The target is a Tir chaperone protein (CesT) family protein from Halodesulfovibrio.

Target sequence: MDNHTIIQGVLKEFGKIIDLESLALNQDGSCKLMFDNELEINFELDQTTDSLFLISPVAVGNEKLFADALQLNLFWGELNGCRFILLGNTNVLALMRRIPVERFDLITLETELEKFLETVSVWKQAFENKLQEEQESASTSDQYMQNFMNRV

Starting minibinder: MSEEELKEFEERKRVLEKLIMASYFGSESSFEDLEEVIEAIEEFIEELEKSDEEDEDKDEELRELEQLYNSARELRLMNEGVDIQYAKRDKLR

Structure prediction before any mutation:
């Protein structure tokens, strides 16, 4: 059974749980969900790594925030298994989680998705707080990196 | 440029960034709101370009707004023709 078919079968059963009868990957191996009109989750099948990726936007960032995110990938990469990325060619910072199709079933999807949604929620709030503080305290920009890391 | 003028630029830019996130990712009608945000960014760019100031701060501010504008337009393109389905998180429990 190929990866696309495996994922479609699991998404069909997951759709019953969340009351979405038409939940499925499109022809490109993608699917978009919005939880509570707040948390967007993109499912992306990558055939070259036999993996389903969960991807969710976190914030519109800037070069300093992107540098922070790259450093966090080094020290926080094992925390909940997520990584920071940019959405395509945009300034939108996102979190990404990889689930191997080999281990993909309904229980795994439910477990990983809830963990992912919680992680996204935490980081959306953290970056909102950080960006608000940067705006209010422009004269402390040299301290930005250290303060950010201490609050995460 | 004064610290007050820089704070006003950052505050207005931050409002637009929050609106991008709310318009694109937070509402069932977000396409319409994102178009309005794109237009607001265009207006901000035009206001800054009409300023008589020609200094390093203006050049950097324009570069930042152009990046924001391009991001909003790319997000609009990414969402064209894509079906987004809406669910409640409490059903996961």
């Amino acid at each position: 059974m190929d990866n696309h078919t495996i994922i479609q079968g699991v998404l069909k059963e997951f759709g019953k749980i969340i009351d979405l009868e038409s939940l499925a990957l499109n022809q490109d191996g993608s699917c978009k969900l919005m939880f509570d009109n707040e948390l967007e989750i993109n499912f992306e099948l990558d055939q070259t790594t036999d993996s389903l990726f969960l991807i969710s936007p976190v914030a519109v960032g800037n070069e300093k925030l992107f540098a922070d995110a790259l450093q966090l990938n080094l020290f926080w990469g094992e925390l909940n298994g997520c990584r920071f990325i940019l959405l395509g060619n945009t300034n939108v910072l996102a979190l990404m989680r990889r689930i191997p199709v080999e281990r993909f079933d309904l229980i795994t999807l439910e477990t990983e998705l809830e963990k992912f949604l919680e992680t996204v929620s935490v980081w959306k709030q953290a970056f909102e707080n950080k960006l608000q503080e940067e705006q209010e305290s422009a004269s402390t920009s040299d301290q930005y990196m250290q303060n950010f890391m201490n609050r995460v | 440029m004064s610290e007050e003028e820089l704070k006003e630029f950052e505050e207005r830019k931050r409002v637009l960034e929050k609106l991008i996130m709310a318009s694109y990712f937070g509402s069932e009608s977000s396409f319409e709101d994102l178009e309005e945000v794109i237009e607001a960014i265009e207006e901000f760019i035009e206001e800054l370009e009409k300023s008589d100031e020609e200094d390093e701060d203006k050049d950097e501010e324009l570069r930042e707004l152009e990046q924001l504008y391009n991001s909003a337009r790319e997000l609009r393109l990414m969402n064209e023709g894509v079906d987004i389905q809406y669910a409640k998180r409490d059903k996961l429990r």

The structures here are computed models, so read every effect on binding as a prediction.

Carrying K18I+E74H, the binder is predicted to bind far more weakly than its parent, the starting design. In the binder's first helix, position 18 trades a salt bridge to target E128 for contact with target L131, Q135 and M145, while H74 in the third helix stays against target T90. The pose shifts and the binder's R14 also leaves E128, suggesting that these charge pairs help position the first helix.

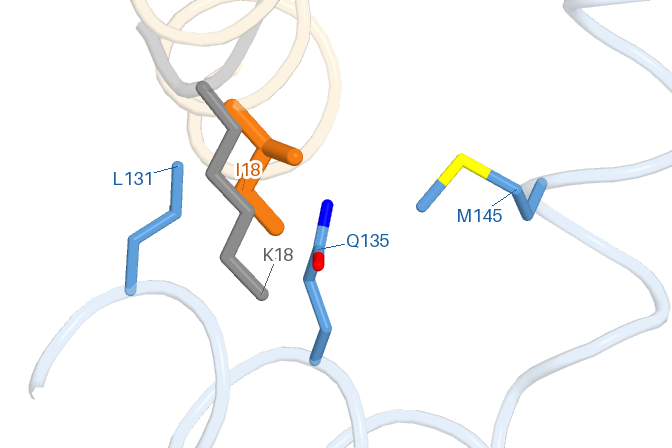
K18I near target L131, Q135 and M145, with the old binder laid onto the new pose, the old side chain gray, the new one orange and target residues blue. Throughout, dashed lines are the polar contacts of just the one model drawn; the text counts only contacts that most of the models share.

In the K18R+M78F variant, predicted recognition of the target is much poorer. Arginine preserves the charge that paired with target E128, and phenylalanine adds a rigid ring where methionine only grazed target L87, G88 and T90. The model cannot place this binder reliably, so the cause stays open.

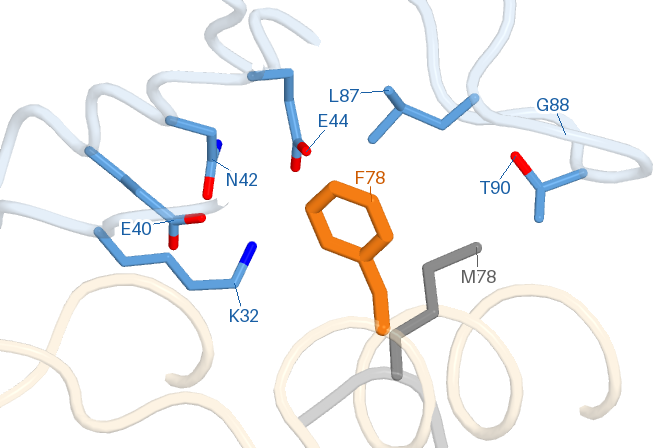
M78F with target residues including L87, G88 and T90.

With E17H+E28M+Q85E in place, the binder is expected to bind worse. H17 still rests on target V60, and loop residue 28 loses a faint contact with target N37. E85, in the binder's strand, keeps its hydrogen bonds to target S22 and the backbone of K32 and M34. The clearer change lies elsewhere, as the binder's R14 and K18 both lose their salt bridges to target E128.

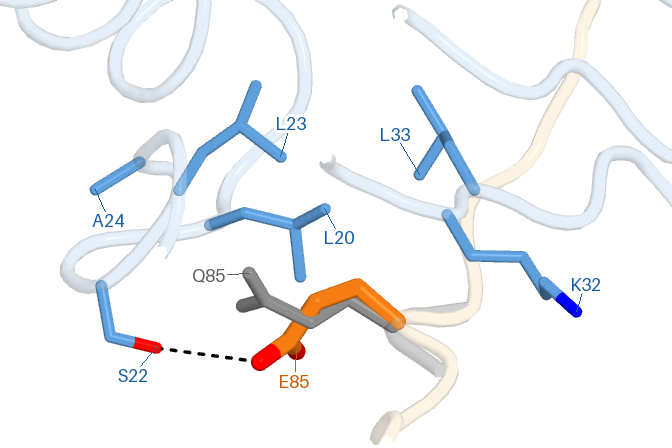
Q85E with target residues including L20, S22 and K32.

R14E+I84W gives a predicted loss of affinity. Tryptophan extends position 84's contact from target K32 to L33, M34 and E40, but position 14 gives up its salt bridge to target E128 and puts a negative charge near target E134. Repulsion there may outweigh the broader contact.

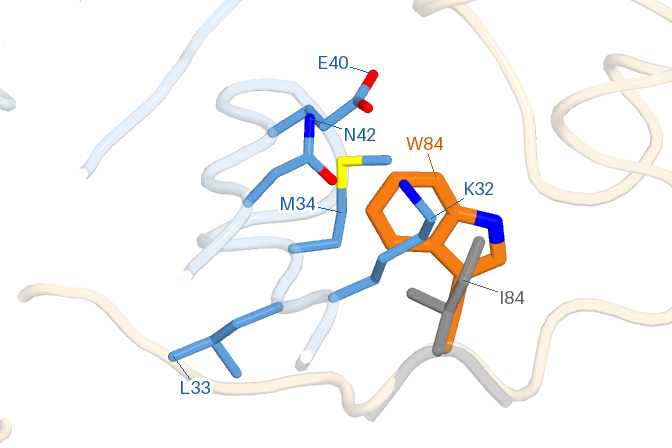
I84W with target residues including K32, L33, M34 and E40.

On this prediction, E17F+F25L would make binding much weaker. Both edits sit in the first helix, putting a bulky ring at the position facing target V60 and removing the ring that lay against target E40, P57 and V92. No dependable pose emerges to show which matters.

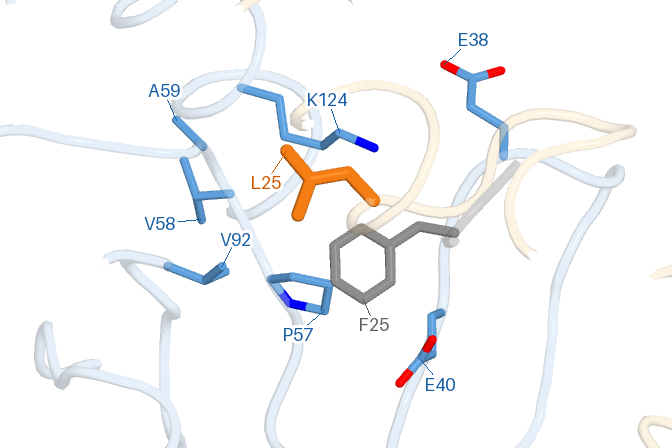
F25L with target residues including E40, P57 and V92, the variant laid onto the earlier design's pose.

R89Q+R93K leaves predicted affinity about where the parent has it. The binder's tail loses its salt bridges to target E114 and E118, yet Q89 stays against target F35 and L117 and adds a hydrogen bond to target D36. Those salt bridges seem dispensable, at least when a long polar side chain fills the site.

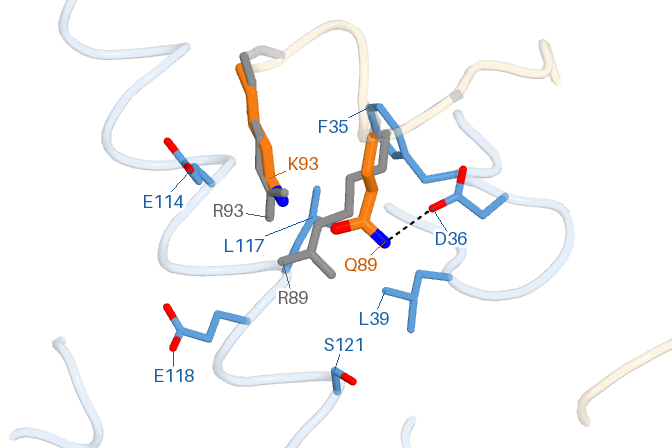
R89Q+R93K with target residues including F35, D36, E114 and E118.

Carrying E11R+N79Y, the binder improves in predicted binding and becomes the parent. Position 11 only brushes target Q135, before and after. At position 79 in the third helix, asparagine scarcely reached target K32, whereas tyrosine lies against K32 and E40 and hydrogen-bonds to E40. That looks the likelier source of the gain, although the edits arrive together and the binder's Y24 loses its hydrogen bond to K32.

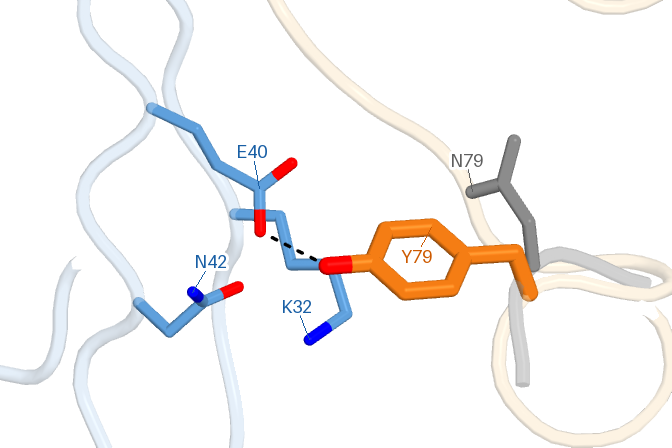
N79Y with target K32, E40 and N42.

In the E74L+K91P variant, modeled recognition is far poorer. L74 keeps the contact with target T90, but P91 in the tail abandons both target I18 and the salt bridge to target D19. Proline has neither lysine's reach nor a hydrogen to donate, which could explain the loss, though E74L may contribute.

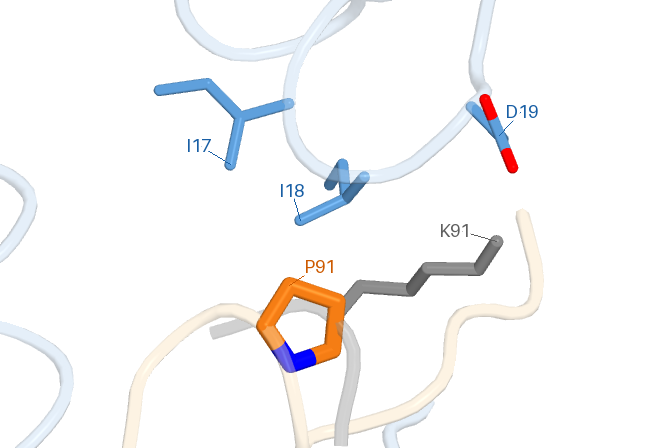
K91P with target I17, I18 and D19.

With A87G+R89V, the binder is expected to bind worse. G87 retains the strand's backbone bonds to target M34 and D36 but has no methyl group to set against target I18 and F35. V89 loses target L117 along with the salt bridges. Since the glutamine variant coped without those bridges, lost packing may be the greater cost.

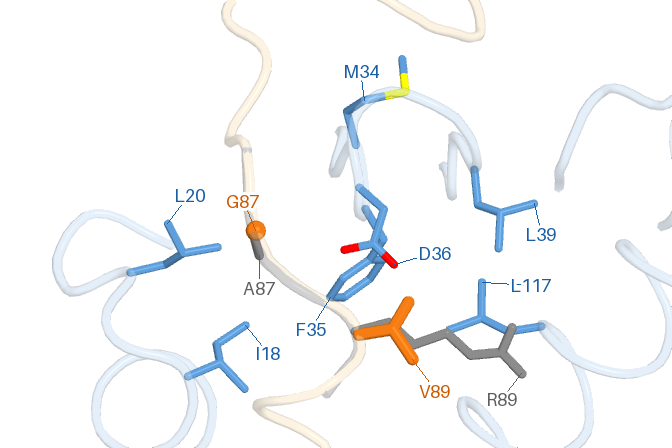
A87G+R89V with target residues including I18, F35, D36 and L117.

E17V+R89D brings a large predicted loss of affinity, and the binder finds no reliable placement. Valine is a poorer helix former than the glutamate beside target V60, and aspartate puts a negative charge where arginine met target D36, E114 and E118. Repulsion is a reasonable guess, but the edits cannot be separated.

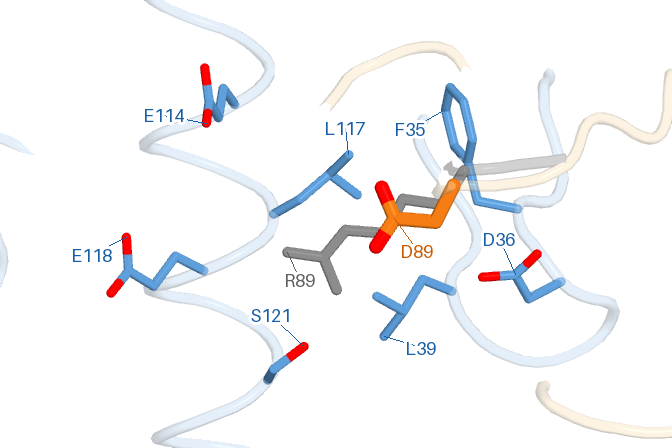
R89D with target residues including D36, E114 and E118.

By prediction, Y24M+I84V would make little difference to binding, so the parent stays. Tyrosine only skimmed target M34 and E40, while methionine settles against the nonpolar target P57 and V92. V84 touches target K32 as isoleucine did. The binder's F25 meanwhile leaves V92 for target M34 and K124, so contacts may simply be redistributed.

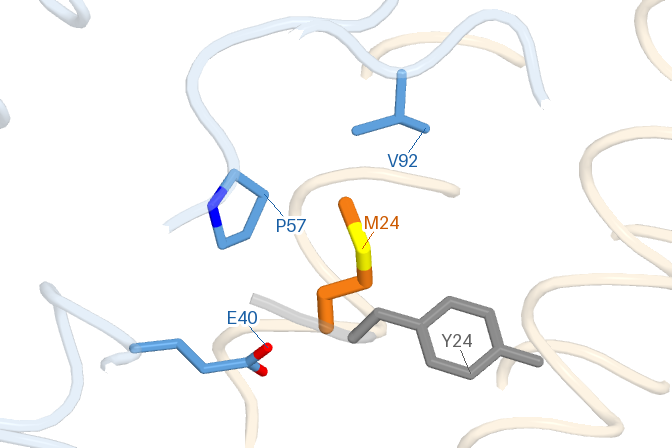
Y24M with target E40, P57 and V92.

For R14E+Y79F, computed affinity falls far below the parent's, and the pose is uncertain. The edits remove the charge that paired with target E128 and the hydroxyl that bonded to target E40. R14E has now appeared in two variants predicted to be weaker, consistent with an acid being unwelcome there.

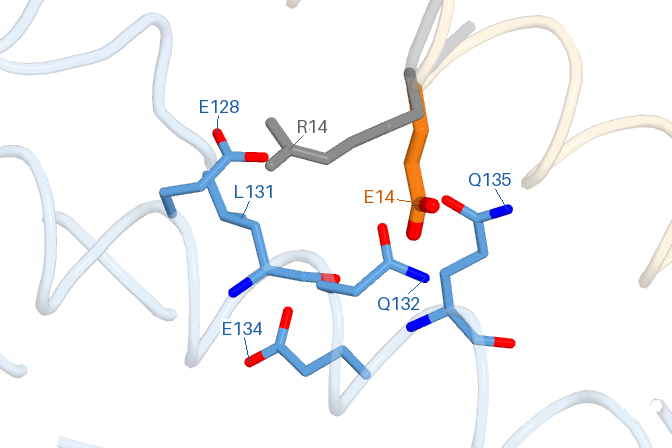
R14E with target residues including E128, L131 and E134, the variant laid onto the earlier design's pose.

Carrying K7R+Y79F, the binder is severely impaired in predicted binding. In the first helix, lysine's hydrogen bond to the backbone of target A138 goes, and arginine just grazes target S139. F79 keeps target K32 but loses E40 altogether. Both variants lacking the tyrosine hydroxyl fare badly, which points to that bond, though neither tests it alone.

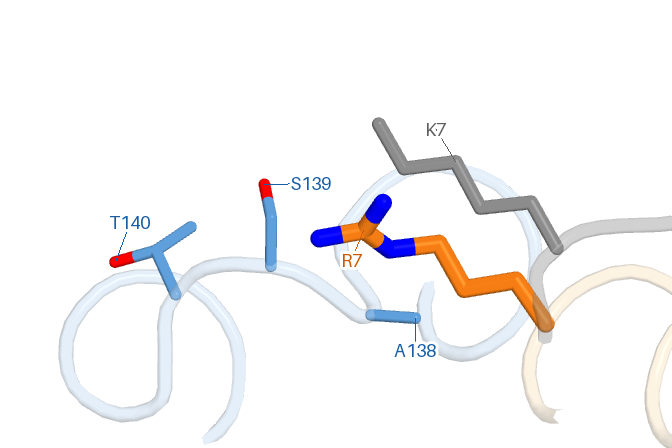
K7R with target A138, S139 and T140.

In the Y24M+S71T variant, predicted recognition is better, making this the parent. M24 rests on target P57, and T71 in the third helix keeps serine's contact with target T90 and its hydrogen bond to the backbone of target N91. Y24M brought no gain alongside I84V, so threonine's extra methyl may help, but the contacts do not explain the difference.

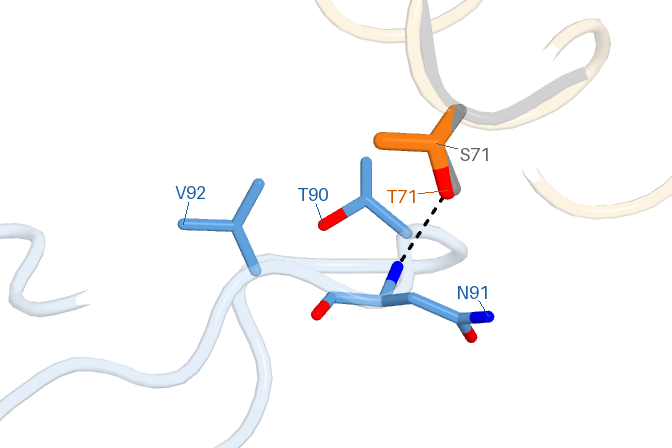
S71T with target T90, N91 and V92.

With F25N+A40L+K91Q in place, the binder is predicted to bind better than the parent, and these edits are kept too. N25 gives up the ring's contacts with target E40, P57 and K124, stays against target M34 and E38, and hydrogen-bonds to the E38 backbone. Q91 replaces the salt bridge to target D19 with hydrogen bonds to D19 and the backbone of target I18. L40, in the second helix, makes no lasting contact. The amides appear to suit these polar partners, though no single edit can be credited.

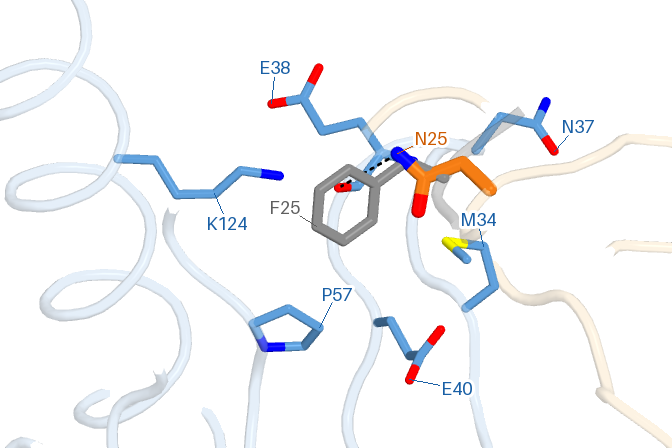
F25N with target residues including M34, E38 and E40.

This last design is the best of the run. It carries E11R+Y24M+F25N+A40L+S71T+N79Y+K91Q and is predicted to bind far better than the start, in a well-defined pose.

Final sequence: MSEEELKEFERRKRVLEKLIMASMNGSESSFEDLEEVIELIEEFIEELEKSDEEDEDKDEELRELEQLYNTARELRLMYEGVDIQYAKRDQLR

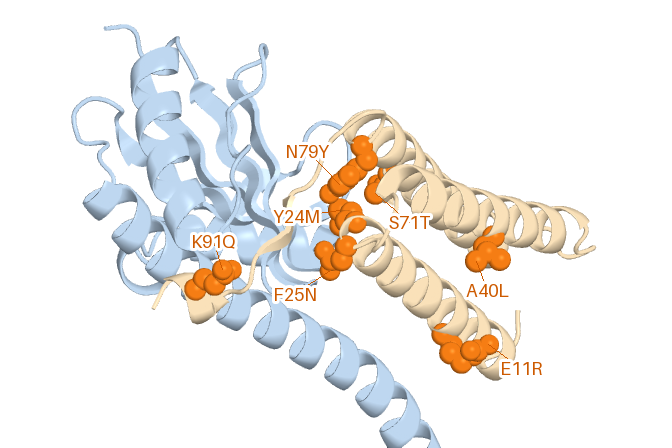
The final complex, with the target pale blue, the binder pale orange and side chains that differ from the start as orange spheres.

The predictions favor a binder whose strand, at positions 85 to 87, pairs with the target backbone at K32, M34 and D36, with A87 against target F35. In the tail, they favor arginine or glutamine at 89, a hydrogen-bond donor such as glutamine at 91 for target I18 and D19, and the unchanged L92 against target F14 and F35.

In the first helix, they favor R14 and K18 facing target E128, nonpolar I20, M21 and M24 over the target's P57 to V60 stretch, and asparagine at 25 bonding to the target E38 backbone. The third helix supplies a small hydroxyl side chain at 71 for the target N91 backbone, L75 against target T90 and V92, and tyrosine at 79 for target K32 and E40.

The predictions argue against acids at binder positions 14 and 89, proline at 91, glycine at 87, loss of the hydroxyl at 79, and replacing E17, K18 or E74. Each of these warnings comes from combined edits, so it remains an inference about the individual position.